A histidine set in a helix, with a phenylalanine, a proline and a methionine in the loops on either side, marked the site studied on the target, a phytocyanin domain-containing protein from the BOP clade of grasses. The binder was a nanobody, numbered here sequentially rather than by an antibody scheme. All structures and binding outcomes were computed, not measured.

The target sequence was: MWRCLCMSMLFKYSPSAHNVVAVNAAGYKSCSAPRGAKVYKSGSDRVTLARGTNYFICSFPGHCQAGMKIAVTAA

The starting nanobody was: QVQLVESGGGLVQAGGSLRLSCAASGFTSGILLTAWYRQAPGKEREWVAAIILKGGTTRYADSVKGRFTISRDNAKNTVYLQMNSLKPEDTAVYYCNVLKRSYGPLPKDYWGQGTQVTVSA

Co-folded model of the target and the binder:
């Protein structure tokens, strides 16, 4: 087991069809991003996770509602 | 075995209309959303319209609102893009995209090969 790799996550995706938006639990449930939410859109993003549950959605129209979202827990 | 085939592209004069079709085959179930994207020469591919199969909600890019209509047929294996009042700036290769439920935690994308739309002045 290497050093704590649970501290970061690599997102790989097609940037013309997806993005990664960091949201809170409410935004994850409602598929909404608050103003100023961090948006990753490069197609290959390494994201440092905060301790606890980290929530991410895709904000392309309909994608989050269709299940393009993930919750990741870091210890 | 899973295949998306676009058709209906062509050459049309400005102000004209075209109807694109996206026929899905090899999908037994699990289609969540179908979308149209387009890519003009030298530009990035951009989202155009989407239909969420559950509930039938439609969404459109601002540049096409009021001119384009996305719909599905009764069999739900074919999605259409009705394009009216076409402009030269609508010239692009149009791609069909499907999000499908998967066994993993996230849906998977499927893409067609594209159909060319050319709008002359």
């Amino acid at each position: 087991m290497w050093r704590c790799l649970c501290m970061s996550m690599l997102f790989k995706y097609s940037p013309s069809a997806h993005n990664v938006v960091a949201v809170n639990a409410a935004g994850y449930k409602s598929c909404s991003a608050p103003r100023g939410a961090k948006v990753y859109k490069s197609g290959s993003d390494r994201v440092t996770l905060a301790r606890g549950t980290n929530y991410f959605i895709c904000s392309f129209p309909g994608h989050c509602q269709a299940g393009m979202k993930i919750a990741v827990t870091a210890a | 075995q899973v295949q998306l085939v676009e058709s209906g592209g062509g050459l049309v004069q400005a102000g004209g209309s075209l109807r694109l079709s996206c026929a899905a085959s090899g999908f037994t179930s699990g289609i969540l959303l179908t979308a149209w994207y387009r890519q003009a020469p030298g530009k990035e591919r951009e989202w155009v319209a989407a239909i969420i199969l559950k509930g039938g909600t439609t969404r459109y890019a601002d540049s096409v609102k009021g001119r384009f209509t996305i719909s599905r047929d009764n069999a739900k294996n074919t999605v259409y893009l009705q394009m009216n009042s076409l402009k030269p700036e609508d010239t692009a290769v149009y791609y069909c995209n499907v999000l499908k439920r998967s066994y993993g935690p996230l849906p998977k994308d499927y893409w067609g090969q594209g159909t060319q739309v050319t709008v002359s002045a």

In the starting model, binder residues Leu32 and Leu33 (CDR1) and Ile52 and Arg59 (CDR2) lay along the target between Pro61 and Ala66. CDR3 reached target His18, His63 and Gly67 to Lys69, while the framework met target Ala17, Phe60 and Pro61. Each mutant was made from, and compared with, the best design so far, termed the baseline.

Given Leu99Lys, the binder was predicted to bind the target far worse. Leu99, in CDR3, had rested against target His63 and Met68, whereas the mutant could not be placed on the target with confidence. Burying a charge against this largely nonpolar surface was a plausible cause, and the leucine was kept.

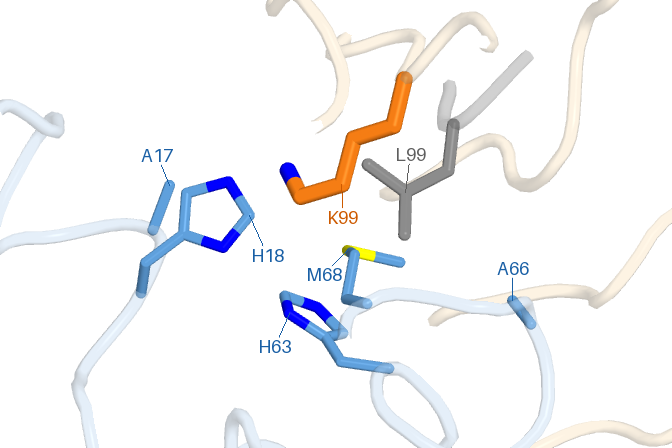
Leu99Lys is shown with target Ala17, His18, His63, Ala66 and Met68, the old side chain in gray, the new one in orange and the target residues in blue. Here and below, any dashes link polar atoms that lie close in one sampled model; the description keeps to bonds found in a majority of the models.

The change Ile52Leu tightened the binder's predicted hold. In CDR2, isoleucine had touched only target Gly62; leucine also reached Gln65 and Ala66 in the target helix, and binder Leu33 gained a contact with that alanine. Since the two side chains are isomers, the benefit probably came from shape, with branching farther from the backbone fitting the helix better. This mutant became the baseline.

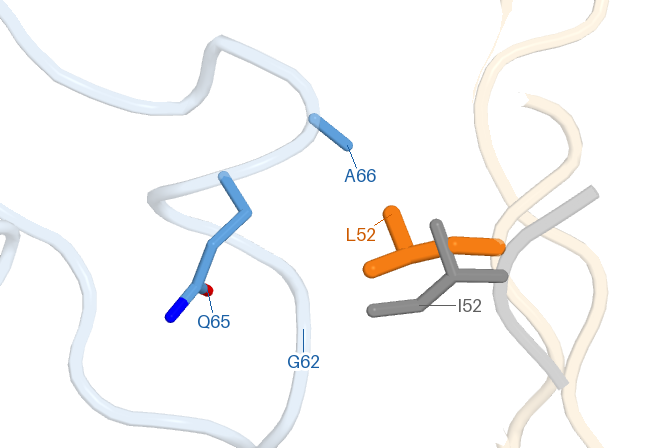
Ile52Leu is shown beside target Gly62, Gln65 and Ala66.

Predicted affinity for Leu32Tyr declined sharply from the baseline. The CDR1 tyrosine still lay against target Ala66, but binder Leu33 lost that residue, and binder Leu52 lost both target Gln65 and Ala66. The rigid ring may have kept its neighbours from settling on the helix, and it was not retained.

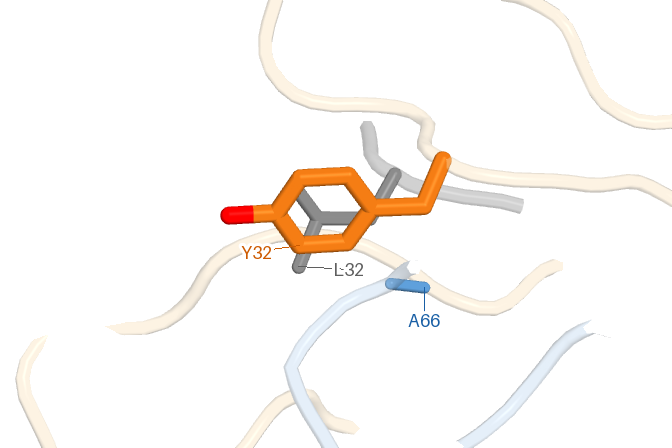
Leu32Tyr is shown next to target Ala66.

With Tyr103Gly, the binder was expected to bind about as well as before. Neither residue made a persistent target contact from this CDR3 position, which suggested that the ring contributed little to the interface. The baseline kept its tyrosine.

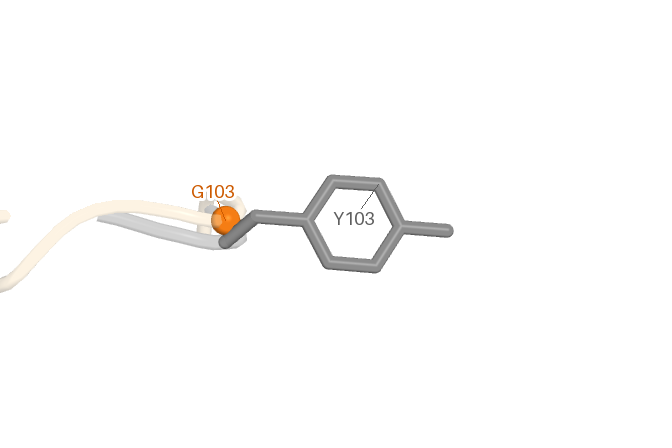
Tyr103Gly is shown with no target residue close enough to be drawn.

The effect of Leu32Arg was a tighter modelled hold. Arginine preserved the packing against target Ala66 and added a hydrogen bond to its backbone, while binder Arg45 gained one to target Ser14. A flexible chain ending in a hydrogen-bond donor apparently suited this spot, supplying leucine's nonpolar contact without the disruption seen with tyrosine. The mutation joined Ile52Leu in the baseline.

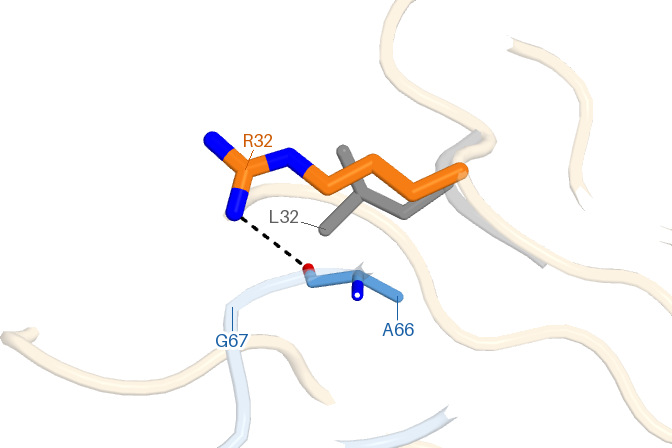
Leu32Arg is shown with target Ala66 and Gly67.

Computed affinity for Leu53Ser showed no real departure from the baseline. Although adjacent to binder Leu52 in CDR2, this position did not steadily engage the target with either side chain. Binder Trp47 lost its contact with target Phe60 at no evident cost, and the mutation was not carried forward.

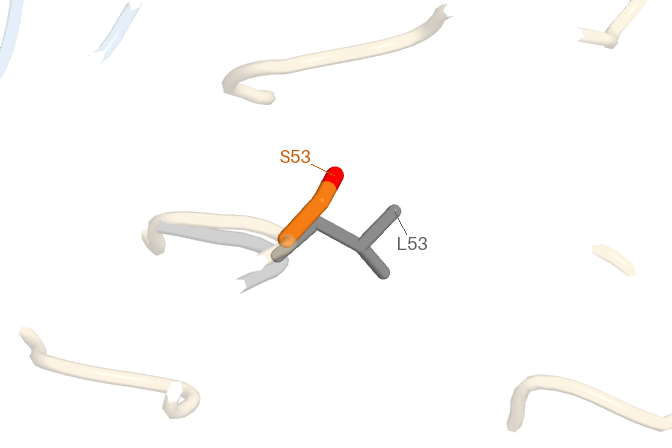
Leu53Ser is shown without target residues, none being near enough to draw.

When given Pro107Leu, the binder was predicted to bind much more weakly. Leucine touched target Gly67 and Met68 just as proline had, but binder Arg45 lost hydrogen bonds to target Ser14 and Ser16, and binder Trp47 parted from target Phe60. Proline restricts the backbone, so it may have held CDR3 in a shape that also seated the framework. It remained in the baseline.

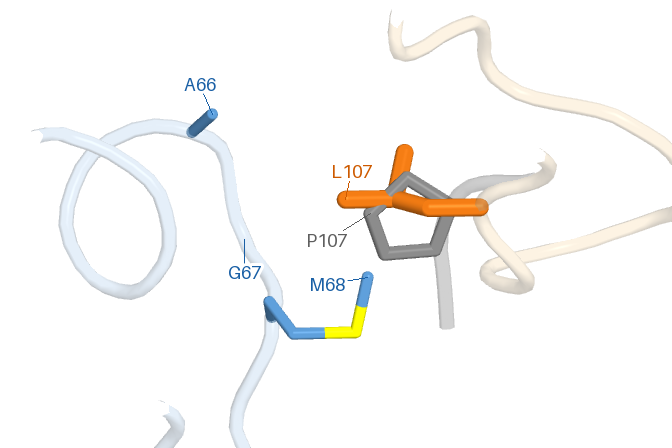
Pro107Leu is shown alongside target Ala66, Gly67 and Met68.

The change Leu52Ser loosened the predicted hold. Serine kept none of leucine's contacts with target Gly62, Gln65 and Ala66, and binder Leu33 also lost that alanine. Binder Arg45 exchanged its hydrogen bonds to target Ser14 and Ser16 for packing against the latter, and binder Arg59 gained target Gly62. Serine was probably too short and polar to cover the helix, and leucine stayed.

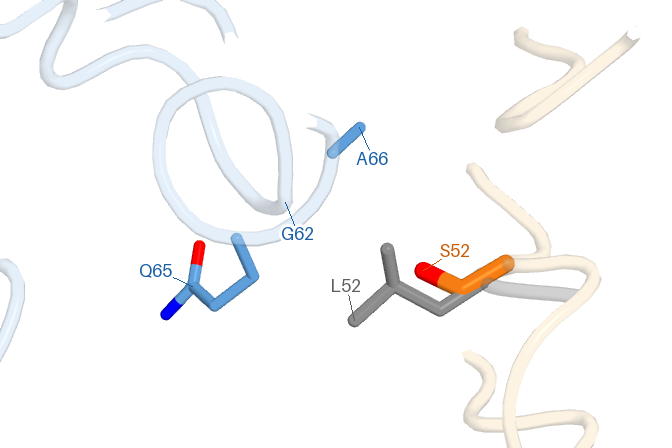
Leu52Ser is shown with target Gly62, Gln65 and Ala66.

For Arg32Ala, modelled affinity fell below the baseline. Alanine still touched target Ala66, but its methyl group could not form the hydrogen bond to that residue's backbone. As no other contact changed, the result supported the inference that this bond contributed to the advantage of arginine, which was kept.

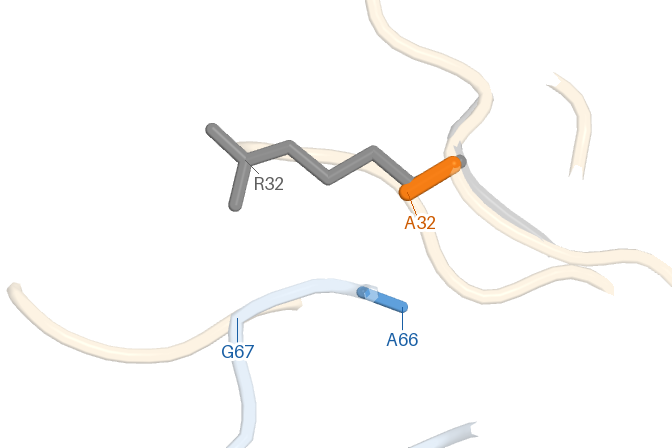
Arg32Ala is shown beside target Ala66 and Gly67.

A binder carrying Leu106Ser was expected to bind far worse. The CDR3 leucine had lain against target Met68 and Lys69; in an altered pose, serine instead hydrogen-bonded to the backbone of target Lys12, and binder Pro105 met target Met9 and Phe11. Binder Arg45 traded its hydrogen bonds for packing against target Ser16, and binder Trp47 lost target Phe60. The new contacts seemingly could not replace the nonpolar anchor, and the mutant was set aside.

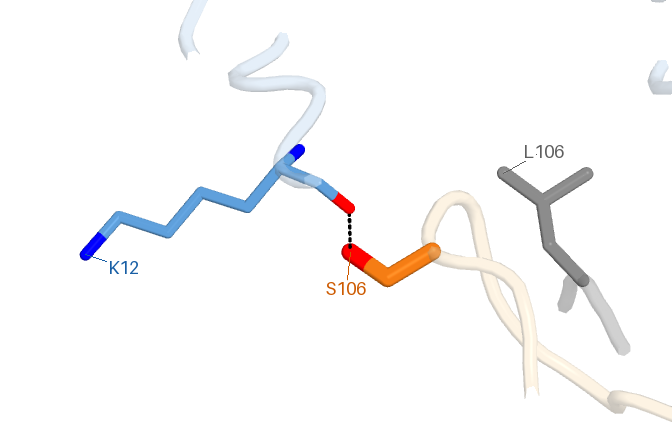
Leu106Ser is shown near target Lys12, with the old binder laid onto the new pose.

Tyr103Gly, retested on the baseline that now contained Arg32, left the predicted hold neither appreciably tighter nor looser. Once more, neither tyrosine nor glycine had a lasting contact with the target, and the baseline was unchanged.

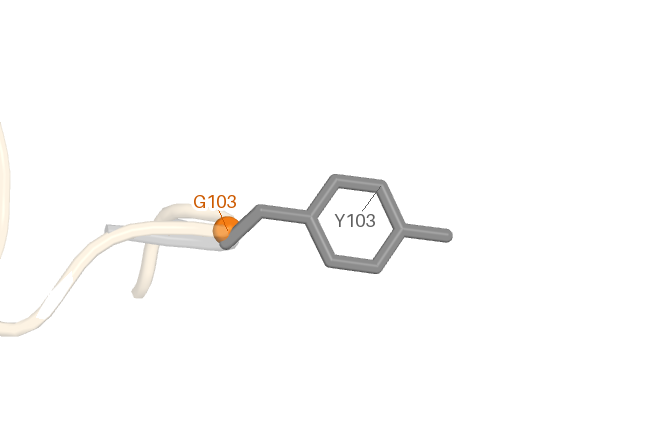
The repeated Tyr103Gly mutation is shown, with no target residue near enough to appear.

Predicted affinity for Asp109Ser dropped far below the baseline. The CDR3 aspartate had both packed against and hydrogen-bonded to target His18, whereas serine only grazed target Ala17 and His18. Binder Tyr37, Arg45 and Trp47 also lost contacts with target Ala17, Ser14 and Phe60, respectively. A carboxylate is a good acceptor for a histidine ring, and this pairing probably helped to position the adjoining framework. Aspartate was retained.

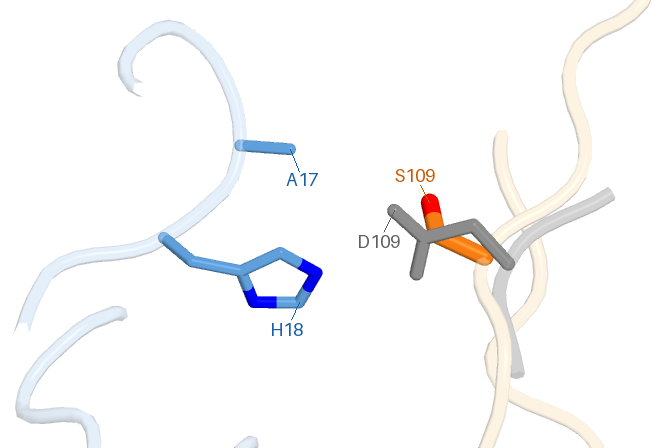
Asp109Ser is shown with target Ala17 and His18.

Given Leu33Phe, the binder was predicted to bind much less well. Leu33, in CDR1, had fitted against target Gly62, His63 and Ala66, but no reliable arrangement of the complex emerged with phenylalanine. Because both side chains are hydrophobic, the likelier difficulty was the size and shape of the ring so close to the helix. The baseline kept leucine.

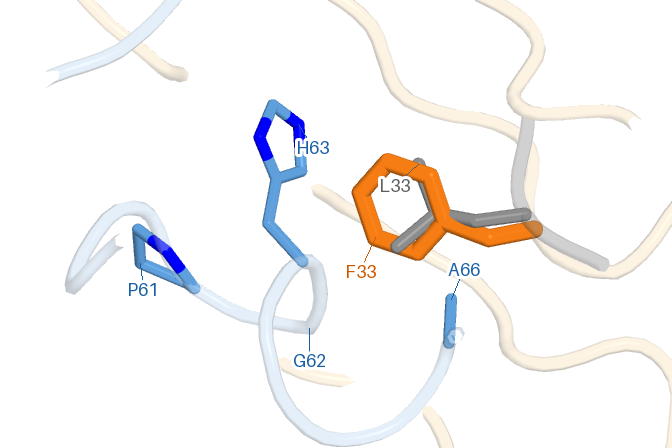
Leu33Phe is shown among target Pro61, Gly62, His63 and Ala66.

The change Arg59His strengthened the binder's computed hold. At this CDR2 position both residues lay against target Pro61, so the contacts did not explain the gain. A compact aromatic ring may sit more favorably on proline than a long, charged chain does, although this remained conjecture. His59 entered the baseline.

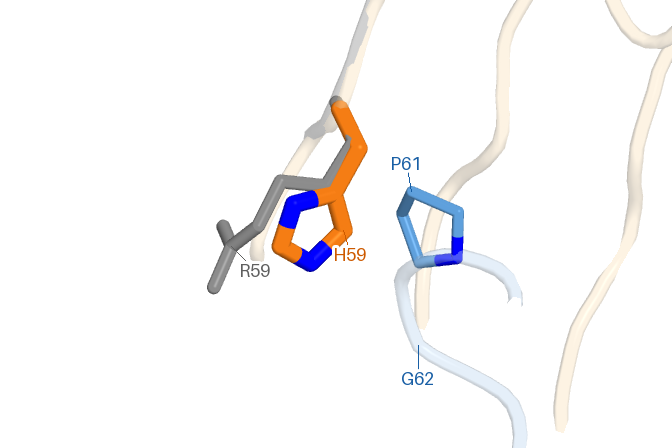
Arg59His is shown next to target Pro61 and Gly62.

For Leu106Gln, modelled affinity declined steeply from the baseline. Glutamine gave up leucine's packing against target Met68 and Lys69 and merely brushed target Lys12. Both a short and a longer polar residue had now fared poorly here, implying that the methionine and the aliphatic stem of target Lys69 called for a hydrophobic partner. Leucine was again kept.

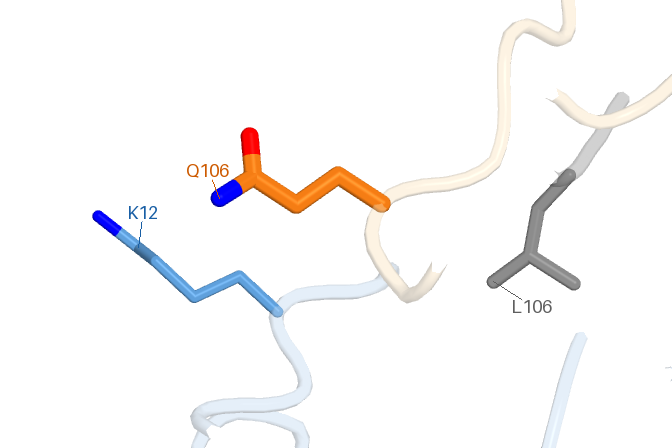
Leu106Gln is shown near target Lys12, with the old binder superimposed on the new pose.

With Ala50Asp, the binder was expected to bind much as before. The CDR2 alanine had only a marginal contact with target Pro61; aspartate skimmed both target Pro61 and His63, and binder Leu99 gained a contact with target His18. Such light contact perhaps explained why a charge was tolerated, but the mutation was not adopted.

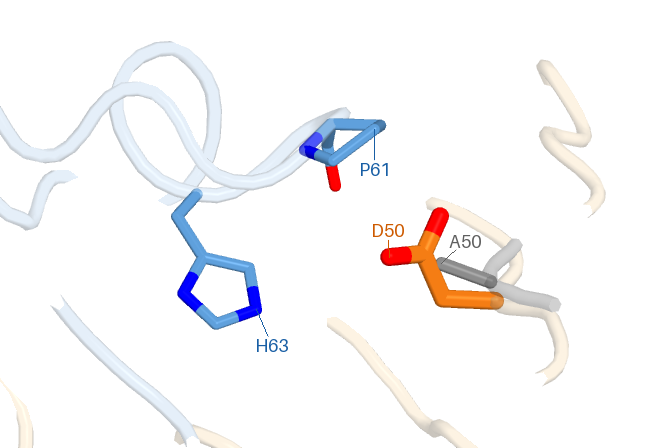
Ala50Asp is shown with target Pro61 and His63.

The best design overall was therefore Leu32Arg/Ile52Leu/Arg59His. It was predicted to bind far better than the starting nanobody, and its interface was modelled with confidence.

Its sequence was: QVQLVESGGGLVQAGGSLRLSCAASGFTSGIRLTAWYRQAPGKEREWVAAILLKGGTTHYADSVKGRFTISRDNAKNTVYLQMNSLKPEDTAVYYCNVLKRSYGPLPKDYWGQGTQVTVSA

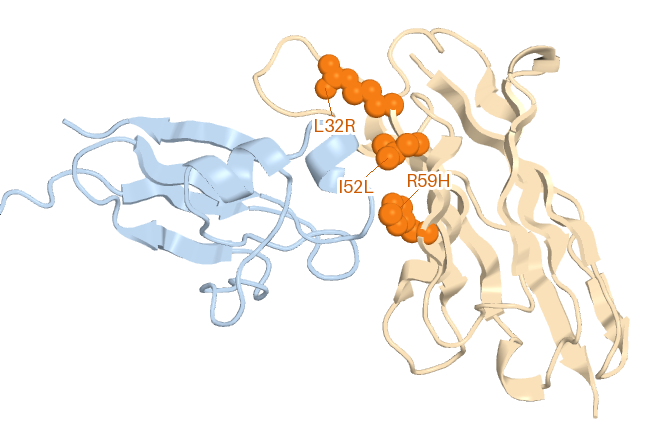
The whole final complex is shown with the target in pale blue, the binder in pale orange and the side chains of Leu32Arg/Ile52Leu/Arg59His as orange spheres.

Taken together, the predictions favored a binder that covered the target from Gly62 to Lys69 with well-fitted aliphatic side chains: leucines at binder positions 33 and 52 against the helix, at 99 against target His63 and Met68, and at 106 against target Met68 and Lys69, followed by proline at 107. Around this core they favored specific hydrogen bonds, from binder Arg32 to the backbone of target Ala66 and from binder Asp109 to target His18, together with histidine at binder position 59 against target Pro61. Binder Tyr37 and Trp111 on target Ala17, binder Trp47 on target Phe60 and Pro61, and binder Pro105 on target Ile70 completed the interface, although none was varied.

Binder positions 50, 53 and 103 tolerated the mutations tried without benefiting from them. The changes to avoid, according to the predictions, were bulky aromatic rings at binder positions 32 and 33, a positive charge at 99, polar replacements for the leucines at 52 and 106, leucine in place of the proline at 107, and side chains unable to keep the hydrogen bonds from 32 and 109.